# Side-chain substitutions at the interface between a nanobody and Parashewanella avidin

## The target and its binding site

The target was an avidin from Parashewanella, a member of a protein family known for binding biotin. The sequence used may represent a single domain of the protein.

Target sequence: MKRLFHIAIFALSFTSLNTFCQSNFGARRLIGTWKNERGSTLTITQTENDDFIGTFITAVADTKSCIGYPIPFKGSSNGNALAISMSLKDCGSPTTIAMVGNVSKDNKTLDTIYLVQNKGLDSWKARITGHDLYFNVN

The site combined strand and loop surfaces. Target residues Thr45, Gln46, Ile53, Gly54, Thr55, Ile57 and Pro72 lay in strands. Beside them were Ser65, in a helix, and two stretches of loop, Ile67 to Pro70 and Lys89 to Gly92.

The binder was a 116-residue nanobody (VHH), numbered here sequentially along the chain and not by an antibody scheme.

Starting sequence: QVQLQESGGGLVQAGGSLRLSCVASGRLSSDYYMVWFRQAPGKERKFVAAIWRGETEYAESVKGRFTISRDNAKNTVHLQMNSLKPEDTAVYYCHSFSVATGEKYWGKGTQVTVSS

Folding the sequences together gives this model.
Amino acid sequence: MKRLFHIAIFALSFTSLNTFCQSNFGARRLIGTWKNERGSTLTITQTENDDFIGTFITAVADTKSCIGYPIPFKGSSNGNALAISMSLKDCGSPTTIAMVGNVSKDNKTLDTIYLVQNKGLDSWKARITGHDLYFNVN
Amino acid sequence: QVQLQESGGGLVQAGGSLRLSCVASGRLSSDYYMVWFRQAPGKERKFVAAIWRGETEYAESVKGRFTISRDNAKNTVHLQMNSLKPEDTAVYYCHSFSVATGEKYWGKGTQVTVSS
């Protein structure tokens, strides 16, 4: 097999470049609203190449003043994989949230794992992790 | 730079109404979120209402009593506050942000006092 040396010379194979030329299309498929079982939503509003932005509205929170507030987020994608980050500072929460996940082939589900971190002296440690499954509501 | 200026606060009896306005000094596109927050003395700032491209969100404590609206031609957002209660007493802040640019703006606040 010459797959290894294919990648060495061809590392940027034109088949891969063709797939890469369509990466903007993959991120655009994320645009819309994604809702989990608890009623929280991720609304992705714009994309630029593999990057995207939107807002997260939580239906549940320890800091009640964050419920309903559209929390701005930024994200990046690579095919069906994505990562999102947000700060809850503006609604009065000491937290940041990071999510990673993937989108199903049929673009109907977004399966995530999230990390929640409070500000403070021991801020390098993740405090809470969890799993959320979101459904495309378009 | 955009500056936000609130107006319309004041003293009102319980059950009364007030209309707050927030005027932006520069044009904000329809992609900016416009938000009202309030802060009672000794308490943390709390979300009240938001509007973005015609879509609205409200804190549970104000649903049915408060209405947010936006006049893009005048760079103005309004908060109509009806059936006011003493617990609505707070400084009300106008806030605006763009997710695309990361720009955020805060007003200086306007006092609303609801007497029983």

Every structure, and every verdict on whether a substitution strengthened, weakened or maintained binding, came from calculation and not from experiment.

In the starting model, the binder's three complementarity-determining regions (CDRs) and its framework all met the target. Binder Val35, Phe37, Phe47 and Phe97 surrounded target Tyr69, while binder Tyr33, Phe47 and Ala50 lay against target Pro70. Binder Val99 rested on the target strands, and binder Lys104 formed a salt bridge with target Asp90. Each mutant was built from the best design so far and compared with it. All substitutions refer to the binder.

## CDR1 and CDR3 at the target surface

The Tyr33Pro mutant, altered in CDR1, was predicted to bind far more weakly than the starting design. Tyr33 had hydrogen-bonded to target Thr55 and lain against both Thr55 and Pro70, whereas the mutant could not be placed reliably on the target. Proline lacks the aromatic ring and the hydroxyl, and it also restricts the backbone, so either lost contact or a distorted loop could have been responsible.

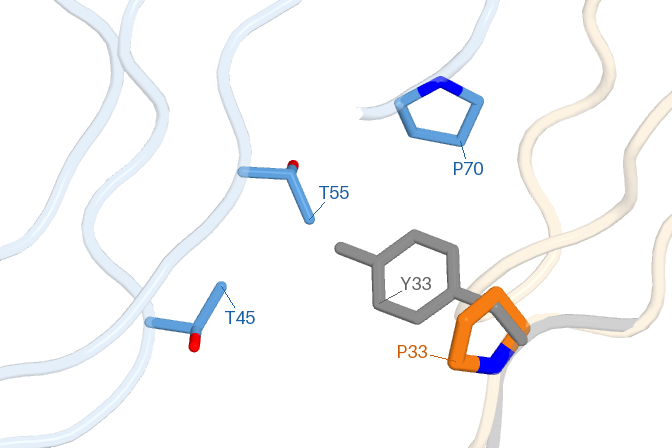
Tyr33Pro is overlaid on the starting pose near target Thr45, Thr55 and Pro70, with the old side chain in gray, the new one in orange and target residues in blue. Only one of the repeated predictions is pictured each time, with dashes for its possible hydrogen bonds; the description keeps to bonds found in a majority of the models.

Asp31Pro, also in CDR1, underperformed severely in silico. Asp31 had only grazed target Gln46, yet the mutant had no well-defined binding position. So slight a contact hardly explained the result. More plausibly, the rigid proline disturbed the loop leading into binder Tyr33.

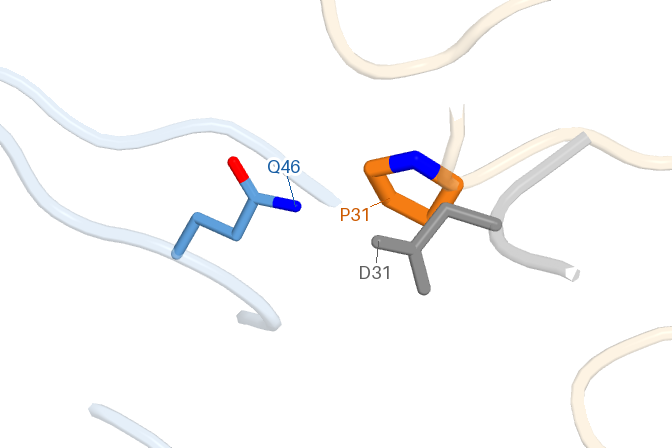
Asp31Pro is superimposed on the starting pose beside target Gln46.

With Phe97Met in CDR3, the modelled interface deteriorated sharply. The phenylalanine had lain against target Tyr69 and Pro72, and with methionine no dependable complex was obtained. Both side chains are hydrophobic, but a flat aromatic face pairs well with tyrosine and proline rings, and a flexible chain probably could not reproduce that fit. The starting design remained the best so far.

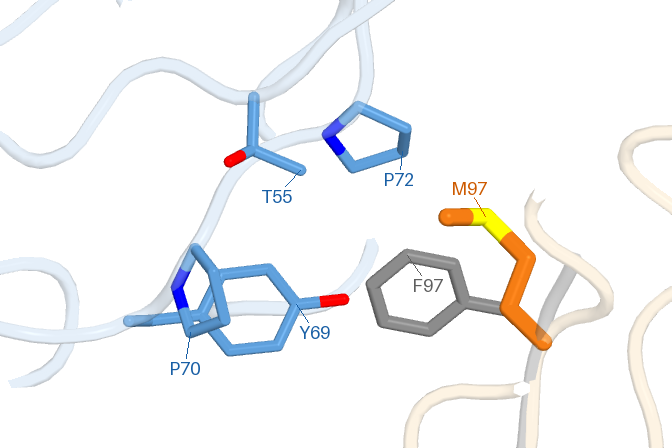
Phe97Met is overlaid on the starting pose among target Thr55, Tyr69, Pro70 and Pro72.

## CDR2 and the residues around target Tyr69 and Pro70

Arg53Gly, in CDR2, was favored by the calculation. Neither arginine nor glycine made a persistent contact with the target, and the differences appeared elsewhere. Binder Trp52 left target Thr45 for Pro70, and framework Trp106 came to rest against target Asp90. Glycine can adopt backbone angles that other residues cannot, which may have let CDR2 settle differently, although removal of a bulky, charged side chain could also have mattered. The substitution was carried forward.

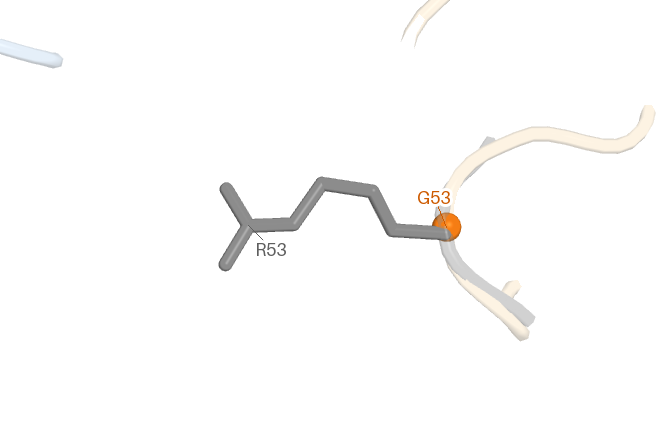
Arg53Gly is shown in close-up, with no target residue near enough to be drawn.

The predicted effect of Ala50Ile, in the same CDR, was strongly negative. The methyl group of Ala50 had sat directly against target Pro70, and the isoleucine mutant yielded no trustworthy placement. The branched side chain may have been difficult to accommodate where the two proteins approached so closely.

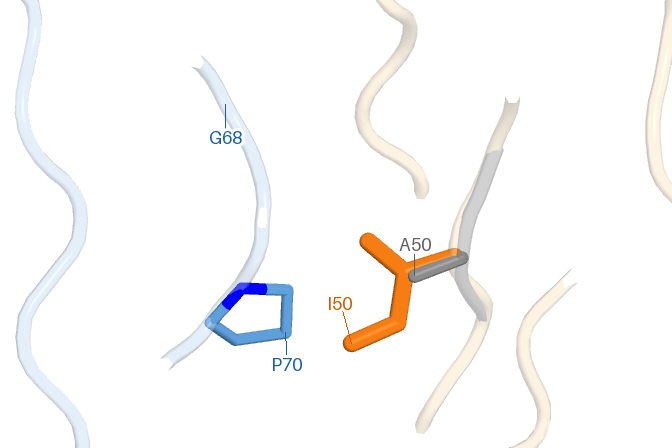
Ala50Ile is superimposed on the earlier pose next to target Gly68 and Pro70.

Ala50Trp was predicted to bind more weakly than the best design so far. The tryptophan kept the contact with target Pro70, reached Ile57 and hydrogen-bonded to the backbone of Gly68. Elsewhere, binder Val35 lost target Tyr69, binder Phe37 lost target Cys91, and binder Arg45 lost a hydrogen bond to the backbone of target Asp90. The large ring appeared to gain local contacts at the cost of shifting the rest of the binding face, and alanine was retained.

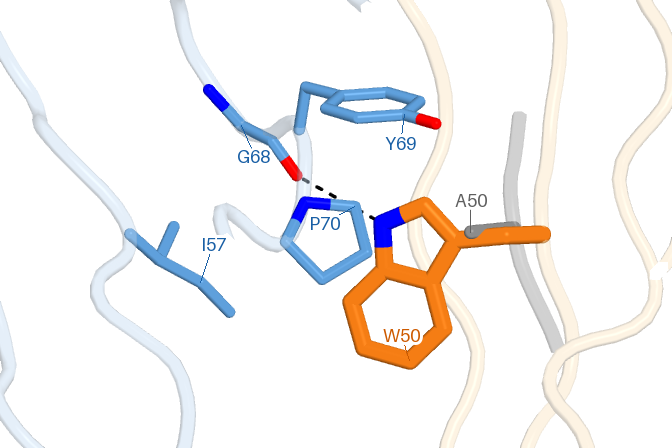
Ala50Trp is shown with target Ile57, Gly68, Tyr69 and Pro70.

Phe97Tyr was disfavored by the calculation. The ring still met target Tyr69 and Pro72, and the new hydroxyl allowed a hydrogen bond to the backbone of Pro70, so the contacts alone did not account for the decline. One possibility was that the bond failed to repay the cost of removing water from a polar group. The penalty was smaller than it had been for methionine, consistent with a position suited to a nonpolar aromatic ring.

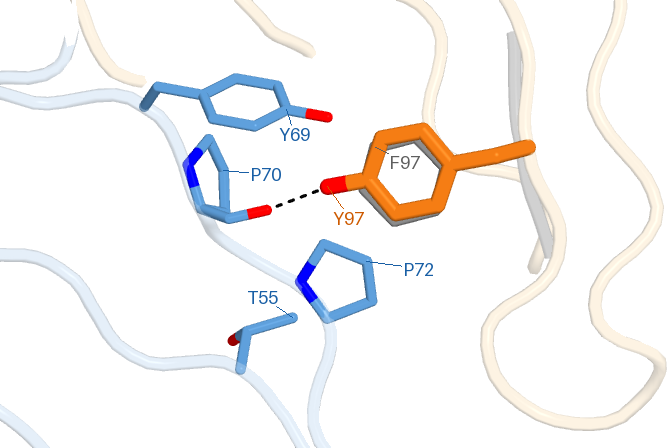
Phe97Tyr is shown among target Thr55, Tyr69, Pro70 and Pro72.

The triple mutant Val35Ala+Phe97Met+Val99Ile underperformed by a wide margin in silico. Previously, binder Val35 in CDR1 had touched target Tyr69, Phe97 had touched Tyr69 and Pro72, and Val99 in CDR3 had touched Ile53, Gly54 and Pro72. No reliable arrangement of the complex emerged afterwards. Phe97Met had been very damaging alone and may have sufficed here, so the other two substitutions could not be judged separately.

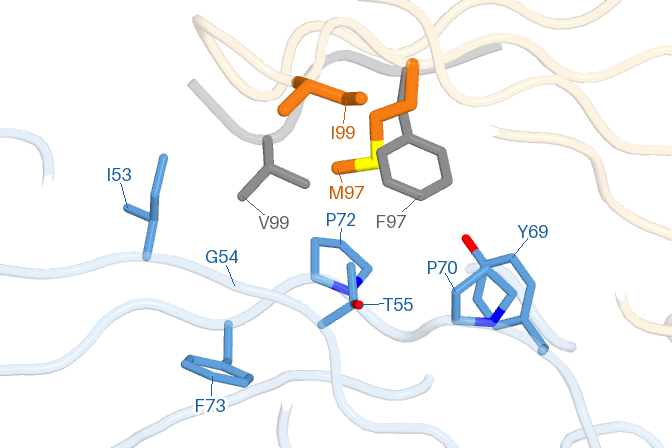
Val99Ile and Phe97Met are overlaid on the earlier pose with target Ile53, Gly54, Thr55, Tyr69, Pro70, Pro72 and Phe73.

## The CDR2 flank and its neighbours

Ala59Leu left predicted binding essentially unchanged. Neither residue at this CDR2 position held a steady contact with the target, so the added hydrophobic bulk apparently had little to engage. The substitution was not carried forward.

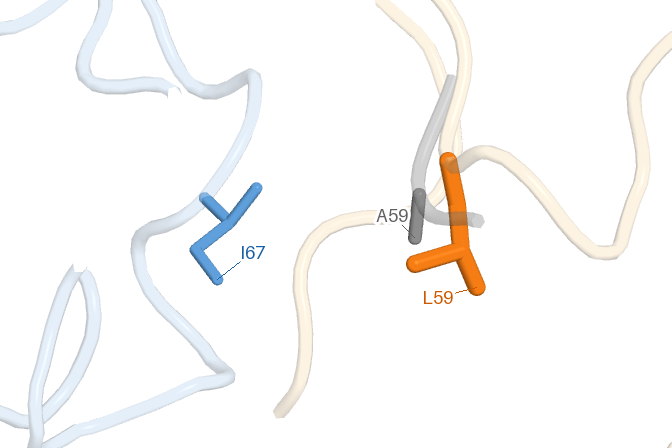
Ala59Leu is shown near target Ile67.

For Tyr33Ser+Glu57His+His95Tyr, which changed one residue in each CDR, the predicted effect was strongly negative. Binder Tyr33 had covered target Thr55 and Pro70, binder Glu57 had lain against target Ile57, and binder His95 had only brushed target Tyr69 and Asp90. The mutant's position on the target was uncertain. Loss of the ring at position 33 was a plausible cause, in keeping with Tyr33Pro, but none of these substitutions was tested alone.

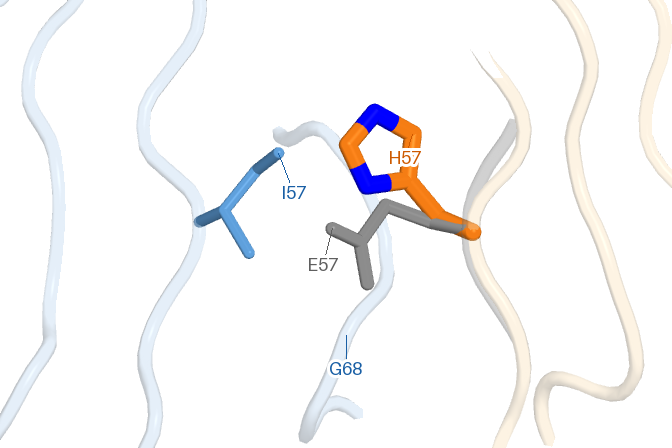
Glu57His is superimposed on the earlier pose beside target Ile57 and Gly68.

The modelled interface improved with Glu57Asn. The glutamate had placed a charged side chain against the hydrophobic target Ile57. Asparagine instead lay against target Gly68 and hydrogen-bonded to its backbone. Glycine leaves the main chain accessible, and a short, neutral amide that can both donate and accept hydrogen bonds was probably a good match for it. This mutant, carrying Arg53Gly+Glu57Asn, became the best design so far.

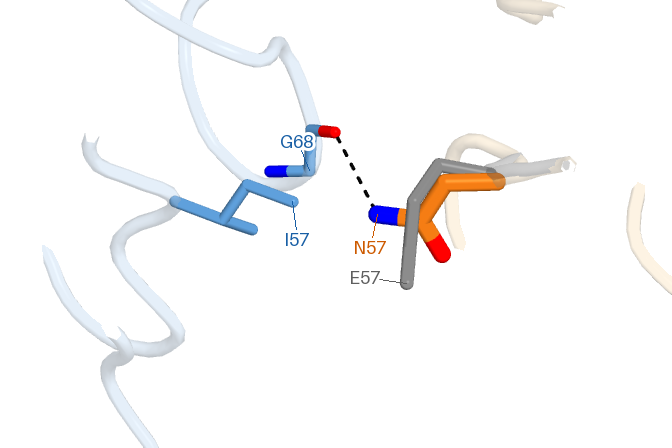
Glu57Asn is shown with target Ile57 and Gly68.

Asn57Gly was predicted to bind much more weakly. The hydrogen bond to target Gly68 disappeared, leaving only marginal contact. Three framework residues were also affected: Phe37 lost target Cys91, Arg45 lost its bond to the backbone of target Asp90, and Phe47 lost a main-chain hydrogen bond with target Ser65. This suggested that asparagine had done more than remove a charge, and that its hold on the loop helped position the wider interface. Asn57 was kept.

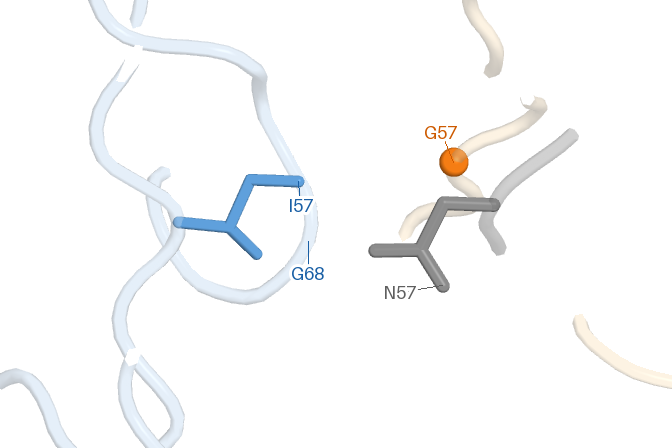
Asn57Gly is shown beside target Ile57 and Gly68.

Ala50Leu was heavily disfavored by the calculation. Where alanine had fitted against target Pro70, leucine gave no credible bound model. All three larger residues tried here had therefore fared worse than alanine, suggesting limited room. Size alone did not explain their order, since tryptophan was the least damaging. Its flat shape and hydrogen bond may have partly compensated.

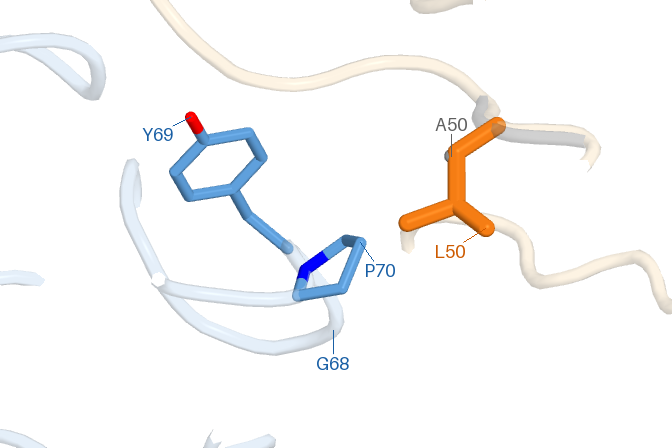
Ala50Leu is overlaid on the earlier pose near target Gly68, Tyr69 and Pro70.

## The strand surface facing CDR1 and CDR3

Tyr33Phe+Val99Leu+Ala100Leu outperformed the best design so far in silico. Phe33 gave up the hydrogen bond to target Thr55 but stayed against Thr55 and Pro70. In CDR3, Val99 had at this stage touched target Ile53 and Gly54, whereas Leu99 spanned Gly54, Thr55 and Pro72. Ala100 had only skimmed target Gln46 and Ile53, and Leu100 made firmer contact with Gln46. Binder Phe47 also regained contact with target Pro70.

The longer nonpolar side chains may have covered the strands more completely, but no single substitution could be credited. The result did indicate that the hydroxyl at position 33 was dispensable in this combination. All three substitutions were carried forward.

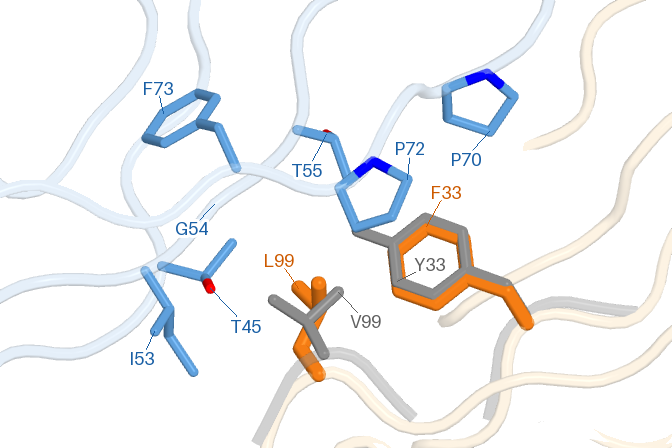
Val99Leu and Tyr33Phe are shown with target Thr45, Ile53, Gly54, Thr55, Pro70, Pro72 and Phe73.

The predicted effect of Leu100Phe was neutral. Phenylalanine preserved the contact with target Gln46 and extended to Ile53, without a clear benefit. This edge of the site seemed able to accept either side chain, and leucine was retained.

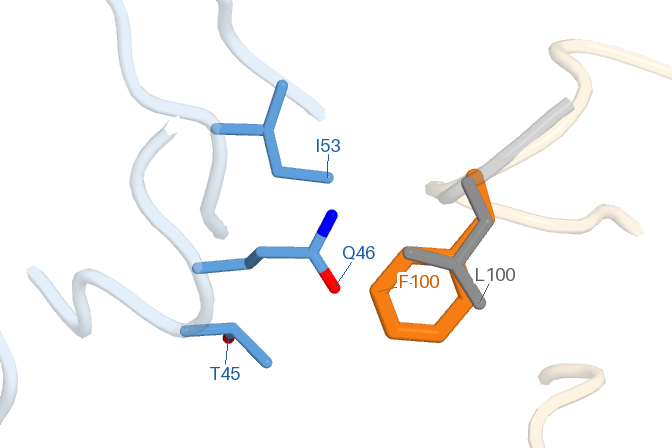
Leu100Phe is shown near target Thr45, Gln46 and Ile53.

## The interface as a whole

The best design overall was Tyr33Phe+Arg53Gly+Glu57Asn+Val99Leu+Ala100Leu. It was predicted to bind far more tightly than the starting nanobody, and its interface was modelled with confidence.

Final sequence: QVQLQESGGGLVQAGGSLRLSCVASGRLSSDYFMVWFRQAPGKERKFVAAIWGGETNYAESVKGRFTISRDNAKNTVHLQMNSLKPEDTAVYYCHSFSLLTGEKYWGKGTQVTVSS

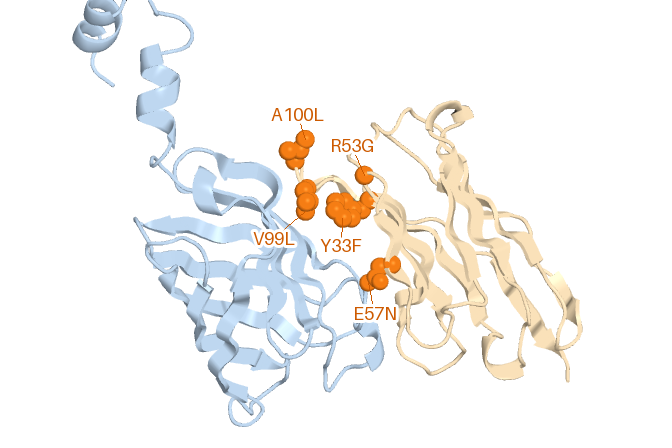
The final complex is shown with the target in pale blue, the binder in pale orange and the side chains that differ from the start as orange spheres.

The predictions favored a close, largely nonpolar fit around target Tyr69, Pro70 and Pro72. On the binder, this meant phenylalanine at 97, an aromatic ring at 33 and the small alanine at 50, with Val35, Phe37, Phe47 and Trp52 completing the surface. Leucines at 99 and 100, introduced together with Phe33, covered the adjoining strands, and phenylalanine served about equally well at 100. Glycine was preferred to arginine at 53, apparently through an indirect effect.

The favored polar contacts were mostly with the target's main chain: binder Asn57 bonded to Gly68, the backbone of binder Phe47 to Ser65, and binder Arg45 to Asp90. Binder Lys104 also kept its salt bridge with target Asp90. Of these, only position 57 was varied, and it was best served by the short, neutral amide.

The calculations argued against proline at binder positions 31 and 33, bulkier residues at 50, glycine at 57, and methionine or tyrosine at 97. They favored an added hydrogen bond at 57 but not at 50 or 97, which suggested that a new contact was worthwhile only when it suited the surrounding fit.